The target is a DUF3168 domain-containing protein from Kribbella: MSFLATRQALADAASTVPGVKGYTTKPNTVSPGDAWPLIGSIERGPAYAFQVTWRVLVILSGNEDTAIEQLDELTDPLFAAINPVAFVDRADLTKTDGDLFAISITCRSE

The starting design is a 90-residue minibinder: SLLGIFKGKKVSKEVQELTVELWEQVQKELKDAPFFPGIEIRFNEIVKSNSKTVKEAIRRFINRAYIASEYLSEKGKKLIEQASEAIIKD

Folding the sequences together gives this model.
């Protein structure tokens, strides 16, 4: 499966989570619940294959307390949705350029 | 025997045996893990493959197991290494 196909599969997987709308790239107008994958790094794997690290961003709303509540609600369903596509390593709470909080899910695919 | 999944496919017996052995070990150790469905999908791609696609499907399965390999025993890790070496030579 190509990198673009994996990117599409990650966006589709994120979209299965209630309240999350997955895109293959950052949308022109970003709203809470919008999600898109970023390619983070490519490493050498076994058998002539690559291992690709992705970050799936999920945009949150509100202040830090409200963002933590959303993190608590969304982490398990996002992990369950993404794991079939890419091995989920962790979720991080971060802040975007637009001063919105976001979940950053680090995951790996072949 | 799961070796039947390779009937009519162009891949060496060594690769077939190591691939099945790795899959059986992964099932034994990781069947309840949240990431197991992703590994199972890659194995099912081998089952559905043909002679043109079987080697790439095997490589993807090995690499998916490798990504999860920190959760495997030393036996599982060694099977990944052995299968990787075998498919490279094939």
């Amino acid at each position: 499966m190509s990198f673009l196909a994996t990117r599409q599969a990650l966006a589709d997987a994120a979209s299965t989570v209630p309240g999350v709308k997955g895109y293959t790239t950052k949308p022109n107008t970003v709203s809470p619940g919008d999600a898109w994958p970023l390619i983070g790094s490519i490493e050498r794997g076994p058998a002539y294959a690559f291992q690709v690290t992705w970050r799936v961003l999920v945009i949150l709303s509100g202040n830090e307390d409200t963002a933590i509540e959303q993190l608590d609600e969304l982490t398990d369903p996002l992990f369950a949705a993404i794991n079939p596509v890419a091995f989920v390593d962790r979720a991080d709470l971060t802040k975007t350029d637009g001063d919105l909080f976001a979940i950053s899910i680090t995951c790996r695919s072949e | 025997s799961l070796l039947g999944i390779f009937k009519g496919k162009k891949v060496s017996k060594e690769v077939q045996e190591l691939t099945v052995e790795l899959w059986e070990q992964v099932q034994k150790e990781l069947k309840d893990a949240p990431f197991f469905p992703g590994i199972e999908i890659r194995f099912n791609e081998i089952v559905k493959s043909n002679s043109k696609t079987v080697k790439e499907a095997i490589r993807r399965f090995i690499n998916r197991a490798y990504i999860a390999s920190e959760y495997l025993s030393e036996k599982g890790k060694k099977l990944i290494e052995q299968a990787s070496e075998a498919i490279i030579k094939d």

The site has three main parts. The target's Pro46, Ala47 and Tyr48 form a largely nonpolar patch, met by the binder's Asn63 and Tyr66 on helix 4 and Ile88 on helix 5. The target's stretch from Pro84 to Phe87 faces binder helices 3 and 4, with the binder's Phe35, Ile67, Ala68 and Tyr71 gathered around the phenylalanine. Finally, the target's Glu110 forms salt bridges with the binder's Arg42, Arg60 and Arg64.

All structures and effects on binding here come from a computer model's assessment of the interface, and none is measured. Each step makes one substitution in the template, meaning the best design so far, and is compared with it.

## Step 1: Arg59Met

Arg59Met, on helix 4, is predicted to bind more weakly than the starting design. The arginine only grazes the target's Ala47, whereas methionine rests against it, and the backbone of the binder's Ile67 gains a hydrogen bond to the target's Arg108. These added contacts do not explain the decline. The starting design remains the template.

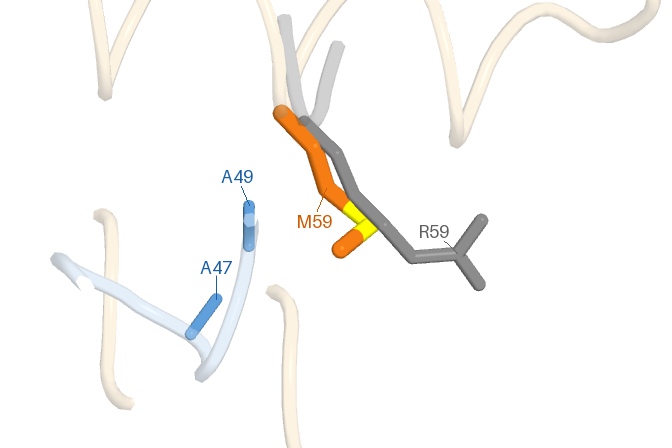
Arg59Met, with the old side chain in gray, the new one in orange, and the target's Ala47 and Ala49 in blue. Dashes in these pictures mark polar contacts in a single prediction; the text goes by what most predictions agree on, which may be fewer bonds.

## Step 2: Ile67Phe

With Ile67Phe, the design is predicted to bind more tightly. Isoleucine at this helix 4 position already touches the target's Gln51, Phe87, Arg108 and Ser109. Phenylalanine keeps those partners, reaches the target's Glu110 and hydrogen bonds through its backbone to the target's Arg108. The larger, flat ring probably covers this strand surface better. Elsewhere, the binder's Arg59 and Ile87 settle against the target's Ala47, while its Tyr71 leaves the target's Phe87. Phe67 joins the template.

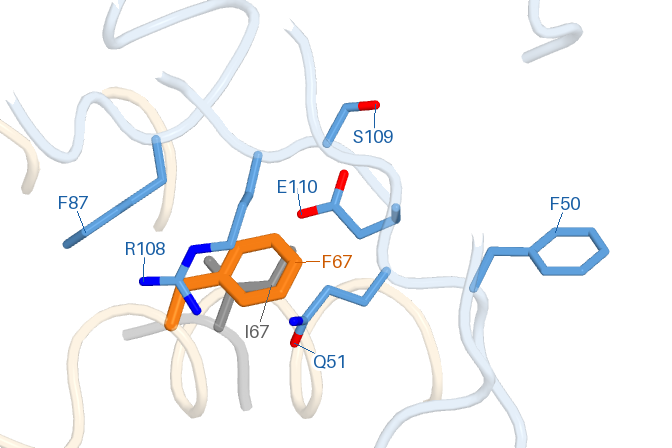
Ile67Phe among the target's Gln51, Phe87, Arg108, Ser109 and Glu110.

## Step 3: Pro37Val

Pro37Val makes binding more likely, by the model. The proline, on helix 3, has no consistent contact with the target, but valine lies against the target's Asn83 and Pro84. The binder's Arg64 also gains a hydrogen bond to the backbone of the target's Asn83, although the binder's Arg59 and Asn63 lose some packing. Valine plausibly helps by burying more nonpolar surface, and removing proline may also suit the helix. Val37 is carried forward.

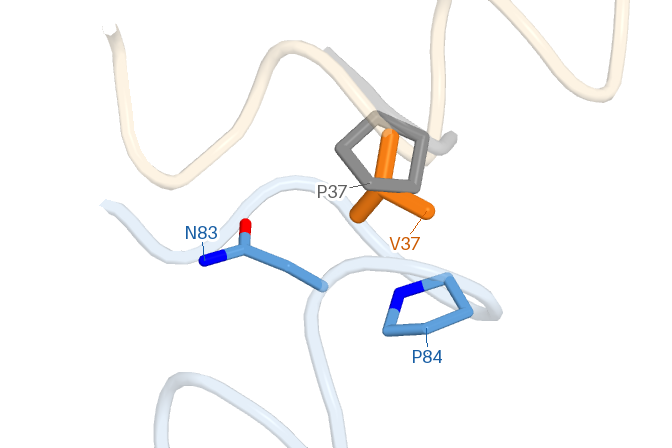
Pro37Val beside the target's Asn83 and Pro84.

## Step 4: Asn63Ala

For Asn63Ala, on helix 4, the prediction is tighter binding. In the template, the asparagine touches the target's Pro46 and hydrogen bonds to its backbone. Alanine gives this up and touches the target's Glu110. The binder's Arg59 and Ser84 now meet the target's Ala47, the serine hydrogen bonding to its backbone, while the binder's Arg64 loses its bond to the target's Asn83. A smaller side chain may let the neighbouring surfaces fit together better, which can be worth more than the bonds it costs. The template takes Ala63.

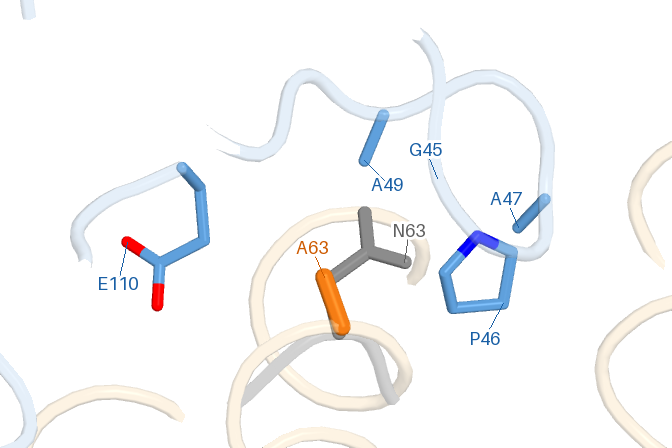
Asn63Ala with the target's Gly45, Pro46, Ala47, Ala49 and Glu110.

## Step 5: Arg59Phe

Arg59Phe leaves the design less likely to bind, by the model. The arginine now rests on the target's Ala47, but phenylalanine merely brushes the target's Tyr48. The binder's Ser84 also loses its hold on the target's Ala47. New hydrogen bonds from the binder's Arg42 and Arg64 to the target backbone apparently do not make up for loosening this patch, and Arg59 stays.

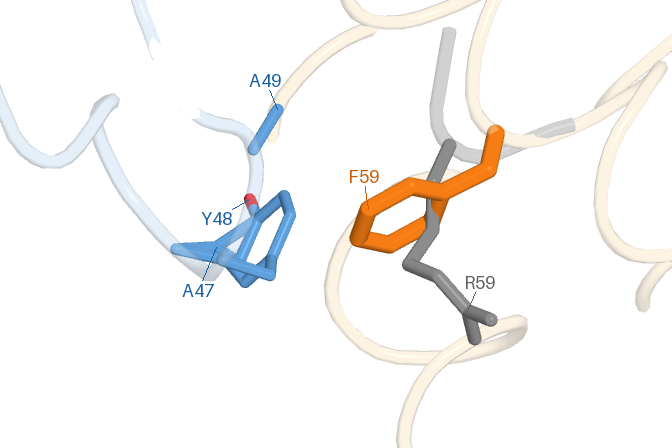
Arg59Phe near the target's Ala47, Tyr48 and Ala49.

## Step 6: Tyr66Ile

Tyr66Ile, on helix 4, is predicted to weaken binding. Tyrosine lies against the target's Pro46, whereas isoleucine finds no lasting partner. On binder helix 5, Ser84 loses its hydrogen bond to the target's Ala47, and Ile87 parts from the same residue. Aromatic rings often pack well against proline, and the shorter, branched isoleucine probably cannot reach it. The template keeps Tyr66.

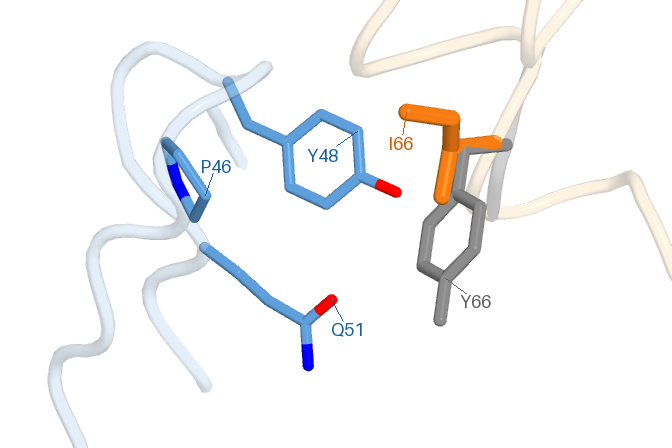
Tyr66Ile with the target's Pro46, Tyr48 and Gln51.

## Step 7: Ala63Met

The Ala63Met variant is predicted to bind more weakly. Alanine touches only the target's Glu110, while methionine also reaches the target's Gly45, Pro46, Ala49 and Gln51. However, the binder's Arg42 and Arg64 lose packing against the target's Glu110 as they gain hydrogen bonds to the target backbone, and the binder's Arg59 leaves the target's Ala47. The long side chain seems to win its contacts at its neighbours' expense. Ala63 is retained.

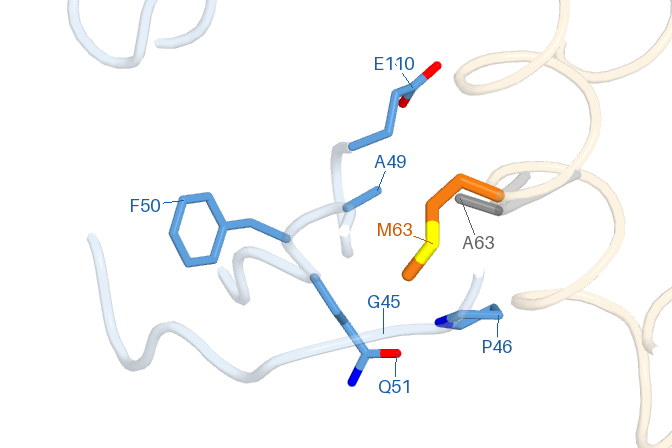
Ala63Met among the target's Gly45, Pro46, Ala49, Gln51 and Glu110.

## Step 8: Gly38Ile

Gly38Ile, on helix 3, makes binding far less likely, by the model. Glycine sits just within reach of the target's Asn83 and Pro84. Isoleucine presses against the target's Asn83, Ala86 and Phe87, and the binder's Arg42 loses its packing with the target's Glu110. Having no side chain, glycine probably allows a close approach that isoleucine obstructs. The template is unchanged.

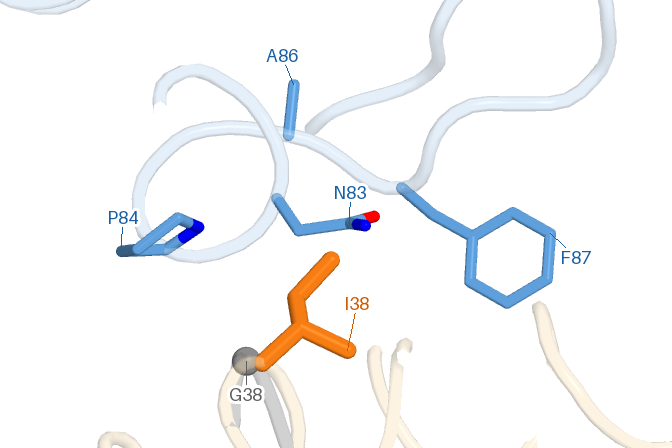
Gly38Ile beside the target's Asn83, Pro84, Ala86 and Phe87.

## Step 9: Arg59Pro

With Arg59Pro, predicted binding is about the same. Proline touches the target's Ala47 as arginine does, and the binder's Ile62 picks up a contact with the target's Pro46. A positive charge therefore seems dispensable here, though the contacts do not show why proline is tolerated when methionine, in an earlier template, is not. With no clear gain, Arg59 remains.

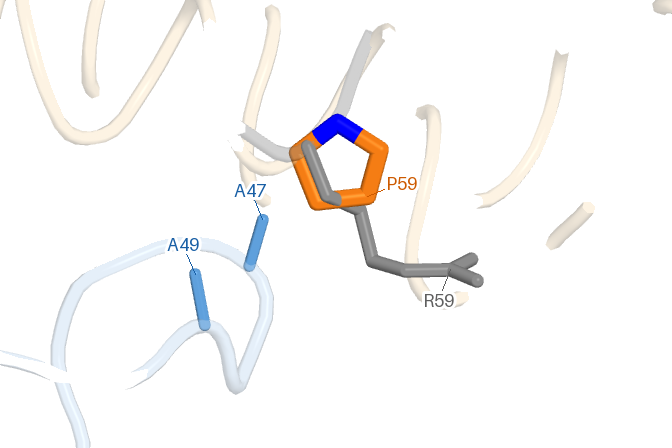
Arg59Pro near the target's Ala47 and Ala49.

## Step 10: Tyr66Leu

Tyr66Leu gives a design that is predicted to bind more weakly. Unlike isoleucine, leucine preserves the contact with the target's Pro46, yet the binder's Arg59 and Ser84 both come away from the target's Ala47. Both aliphatic replacements thus disturb the same neighbouring contacts around that alanine, suggesting that tyrosine helps seat the binder across the whole patch. Tyr66 stays.

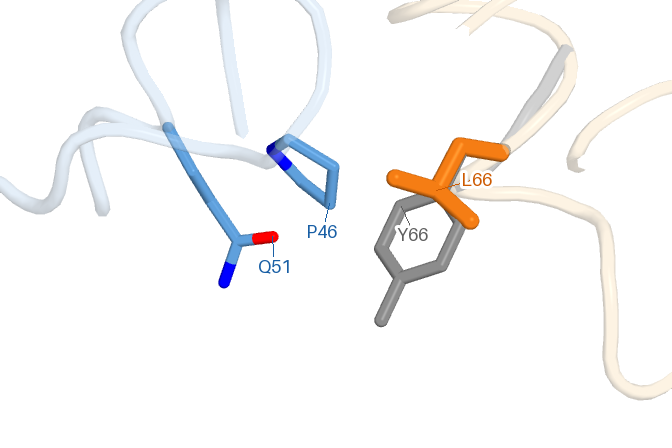
Tyr66Leu with the target's Pro46 and Gln51.

## Step 11: Ala68Met

Ala68Met, on helix 4, is predicted to bind much more weakly. Both side chains touch the target's Phe87, and the binder's Tyr71 now does too. On binder helix 3, however, Val37 loses the target's Asn83 and Pro84, and Arg42 no longer packs against the target's Glu110. The extra bulk may lever that helix away from the target. The substitution is dropped.

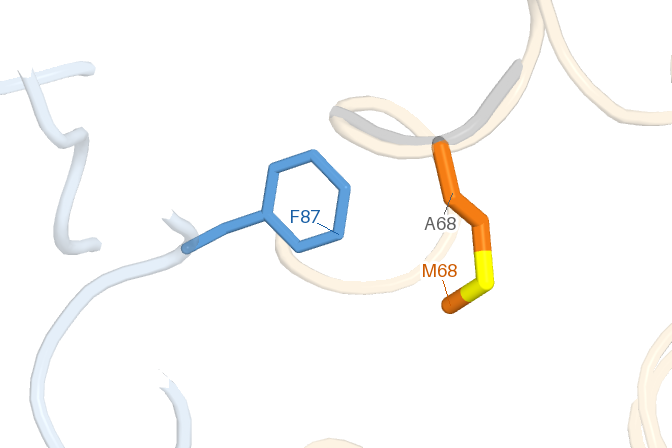
Ala68Met beside the target's Phe87.

## Step 12: Ile88Met

Ile88Met leaves the design about as likely to bind, by the model. From helix 5, either side chain lies against the target's Ala47 and Tyr48, and no other contact changes. This position appears to accept a flexible nonpolar chain as readily as a branched one of similar size. The template retains Ile88.

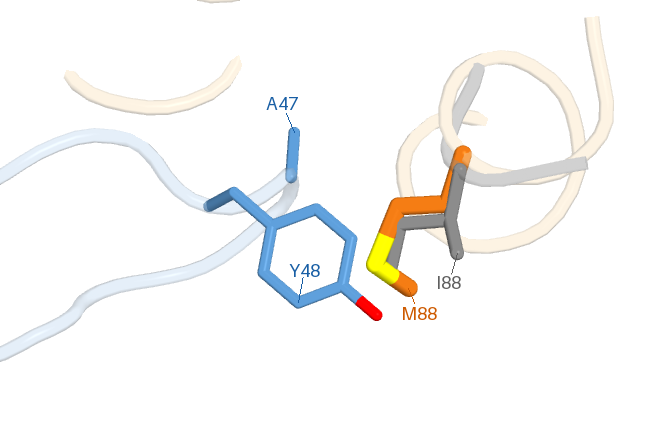
Ile88Met with the target's Ala47 and Tyr48.

## Step 13: Ala68Trp

For Ala68Trp, the model predicts far weaker binding. Tryptophan keeps alanine's contact with the target's Phe87, which the binder's Tyr71 also joins. As with methionine, the binder's Val37 separates from the target's Asn83 and Pro84, and its Arg42 loses packing with the target's Glu110. Two aromatic rings can pair favorably, but there seems to be no room for that here. Ala68 stays.

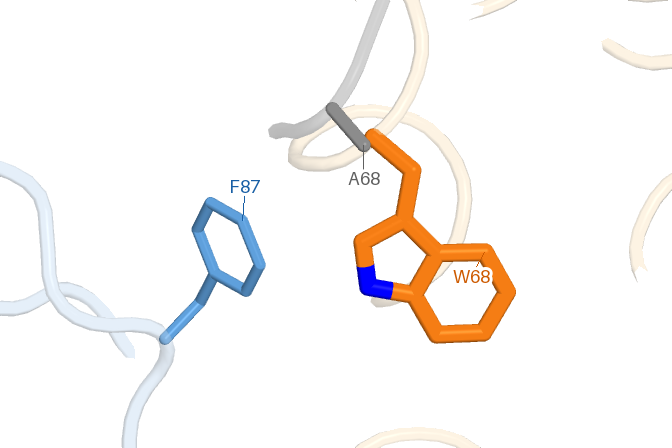
Ala68Trp beside the target's Phe87.

## Step 14: Gly38Phe

The Gly38Phe variant is much less likely to bind, by the model. Where glycine skims the target's Asn83 and Pro84, the ring lies on the target's Val85, Ala86 and Phe87. The binder's Arg60 and Tyr71 gain contacts, but its Ala68 loses the target's Phe87 and its Arg42 again loses packing with the target's Glu110. Together with Gly38Ile, this suggests a space too tight for a bulky side chain. Gly38 is kept.

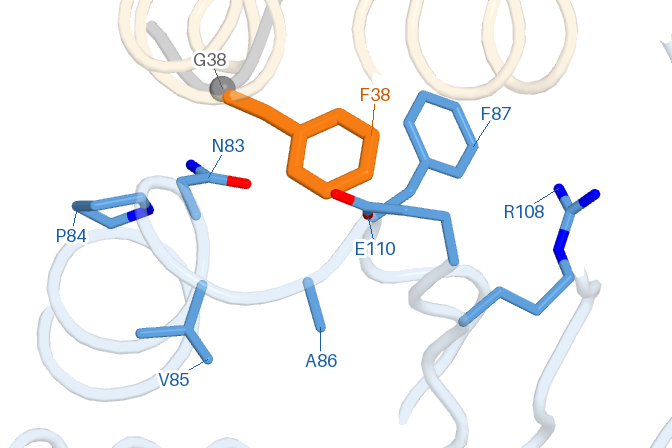
Gly38Phe with the target's Asn83, Pro84, Val85, Ala86 and Phe87.

## Step 15: Ala68Val

Ala68Val is predicted to weaken binding greatly. Although larger than alanine, valine makes only glancing contact with the target's Phe87. The binder's Val37 and Arg42 lose the same packing as with methionine and tryptophan, while its Ile41 and Arg42 find new contacts along the target's Asn83 to Val85. Even two extra methyl groups appear enough to shift helix 3, so the template keeps Ala68.

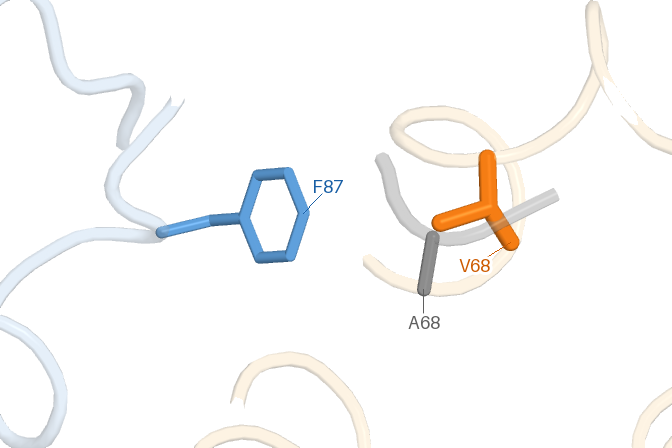
Ala68Val beside the target's Phe87.

## Step 16: Val37Ala

With Val37Ala, binding becomes less likely, by the model. Valine's contacts with the target's Asn83 and Pro84 vanish, and alanine makes no dependable ones, although the binder's Arg64 regains its hydrogen bond to the target's Asn83 backbone. Alanine suits helices well, so the gain in step 3 probably owes something to valine's packing, beyond the removal of proline. Val37 remains.

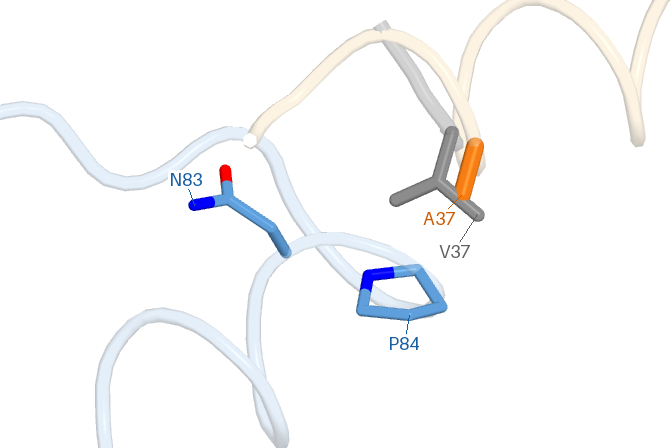
Val37Ala beside the target's Asn83 and Pro84.

## What the target wants

The best design carries Pro37Val/Asn63Ala/Ile67Phe: SLLGIFKGKKVSKEVQELTVELWEQVQKELKDAPFFVGIEIRFNEIVKSNSKTVKEAIRRFIARAYFASEYLSEKGKKLIEQASEAIIKD

It is predicted to bind far more tightly than the starting design, and the model is confident in its interface.

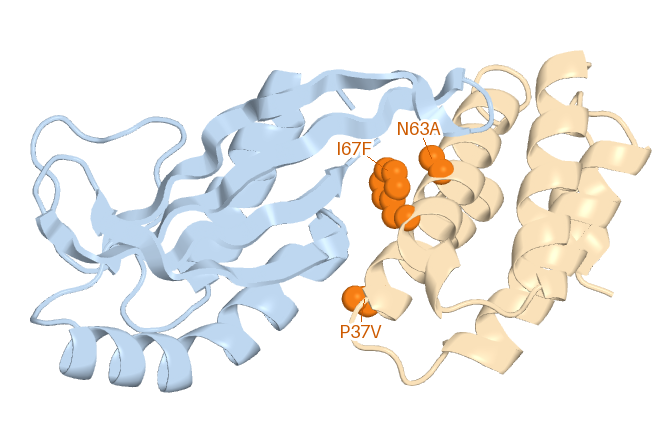
The final complex, with the target in pale blue, the binder in pale orange, and the side chains that differ from the start as orange spheres.

The predictions favor a binder with an aromatic ring at position 67, spanning the target's Gln51, Phe87 and Arg108 to Glu110, and a nonpolar side chain at 37 that, like valine, reaches the target's Asn83 and Pro84. At binder position 66, tyrosine does better against the target's Pro46 than leucine or isoleucine. The binder's Arg42, Arg60 and Arg64 supply positive charge around the target's Glu110, though no step tests them directly.

There is some freedom near the target's Ala47. Binder position 88 accepts isoleucine or methionine, and 59 accepts arginine or proline, although methionine and phenylalanine fare worse there.

The predictions also favor keeping the binder small where it appears to approach most closely: glycine at 38 and alanine at 63 and 68. Bulk is best avoided at these positions, above all at 38 and 68, since a larger side chain can add contacts of its own while unseating those around it.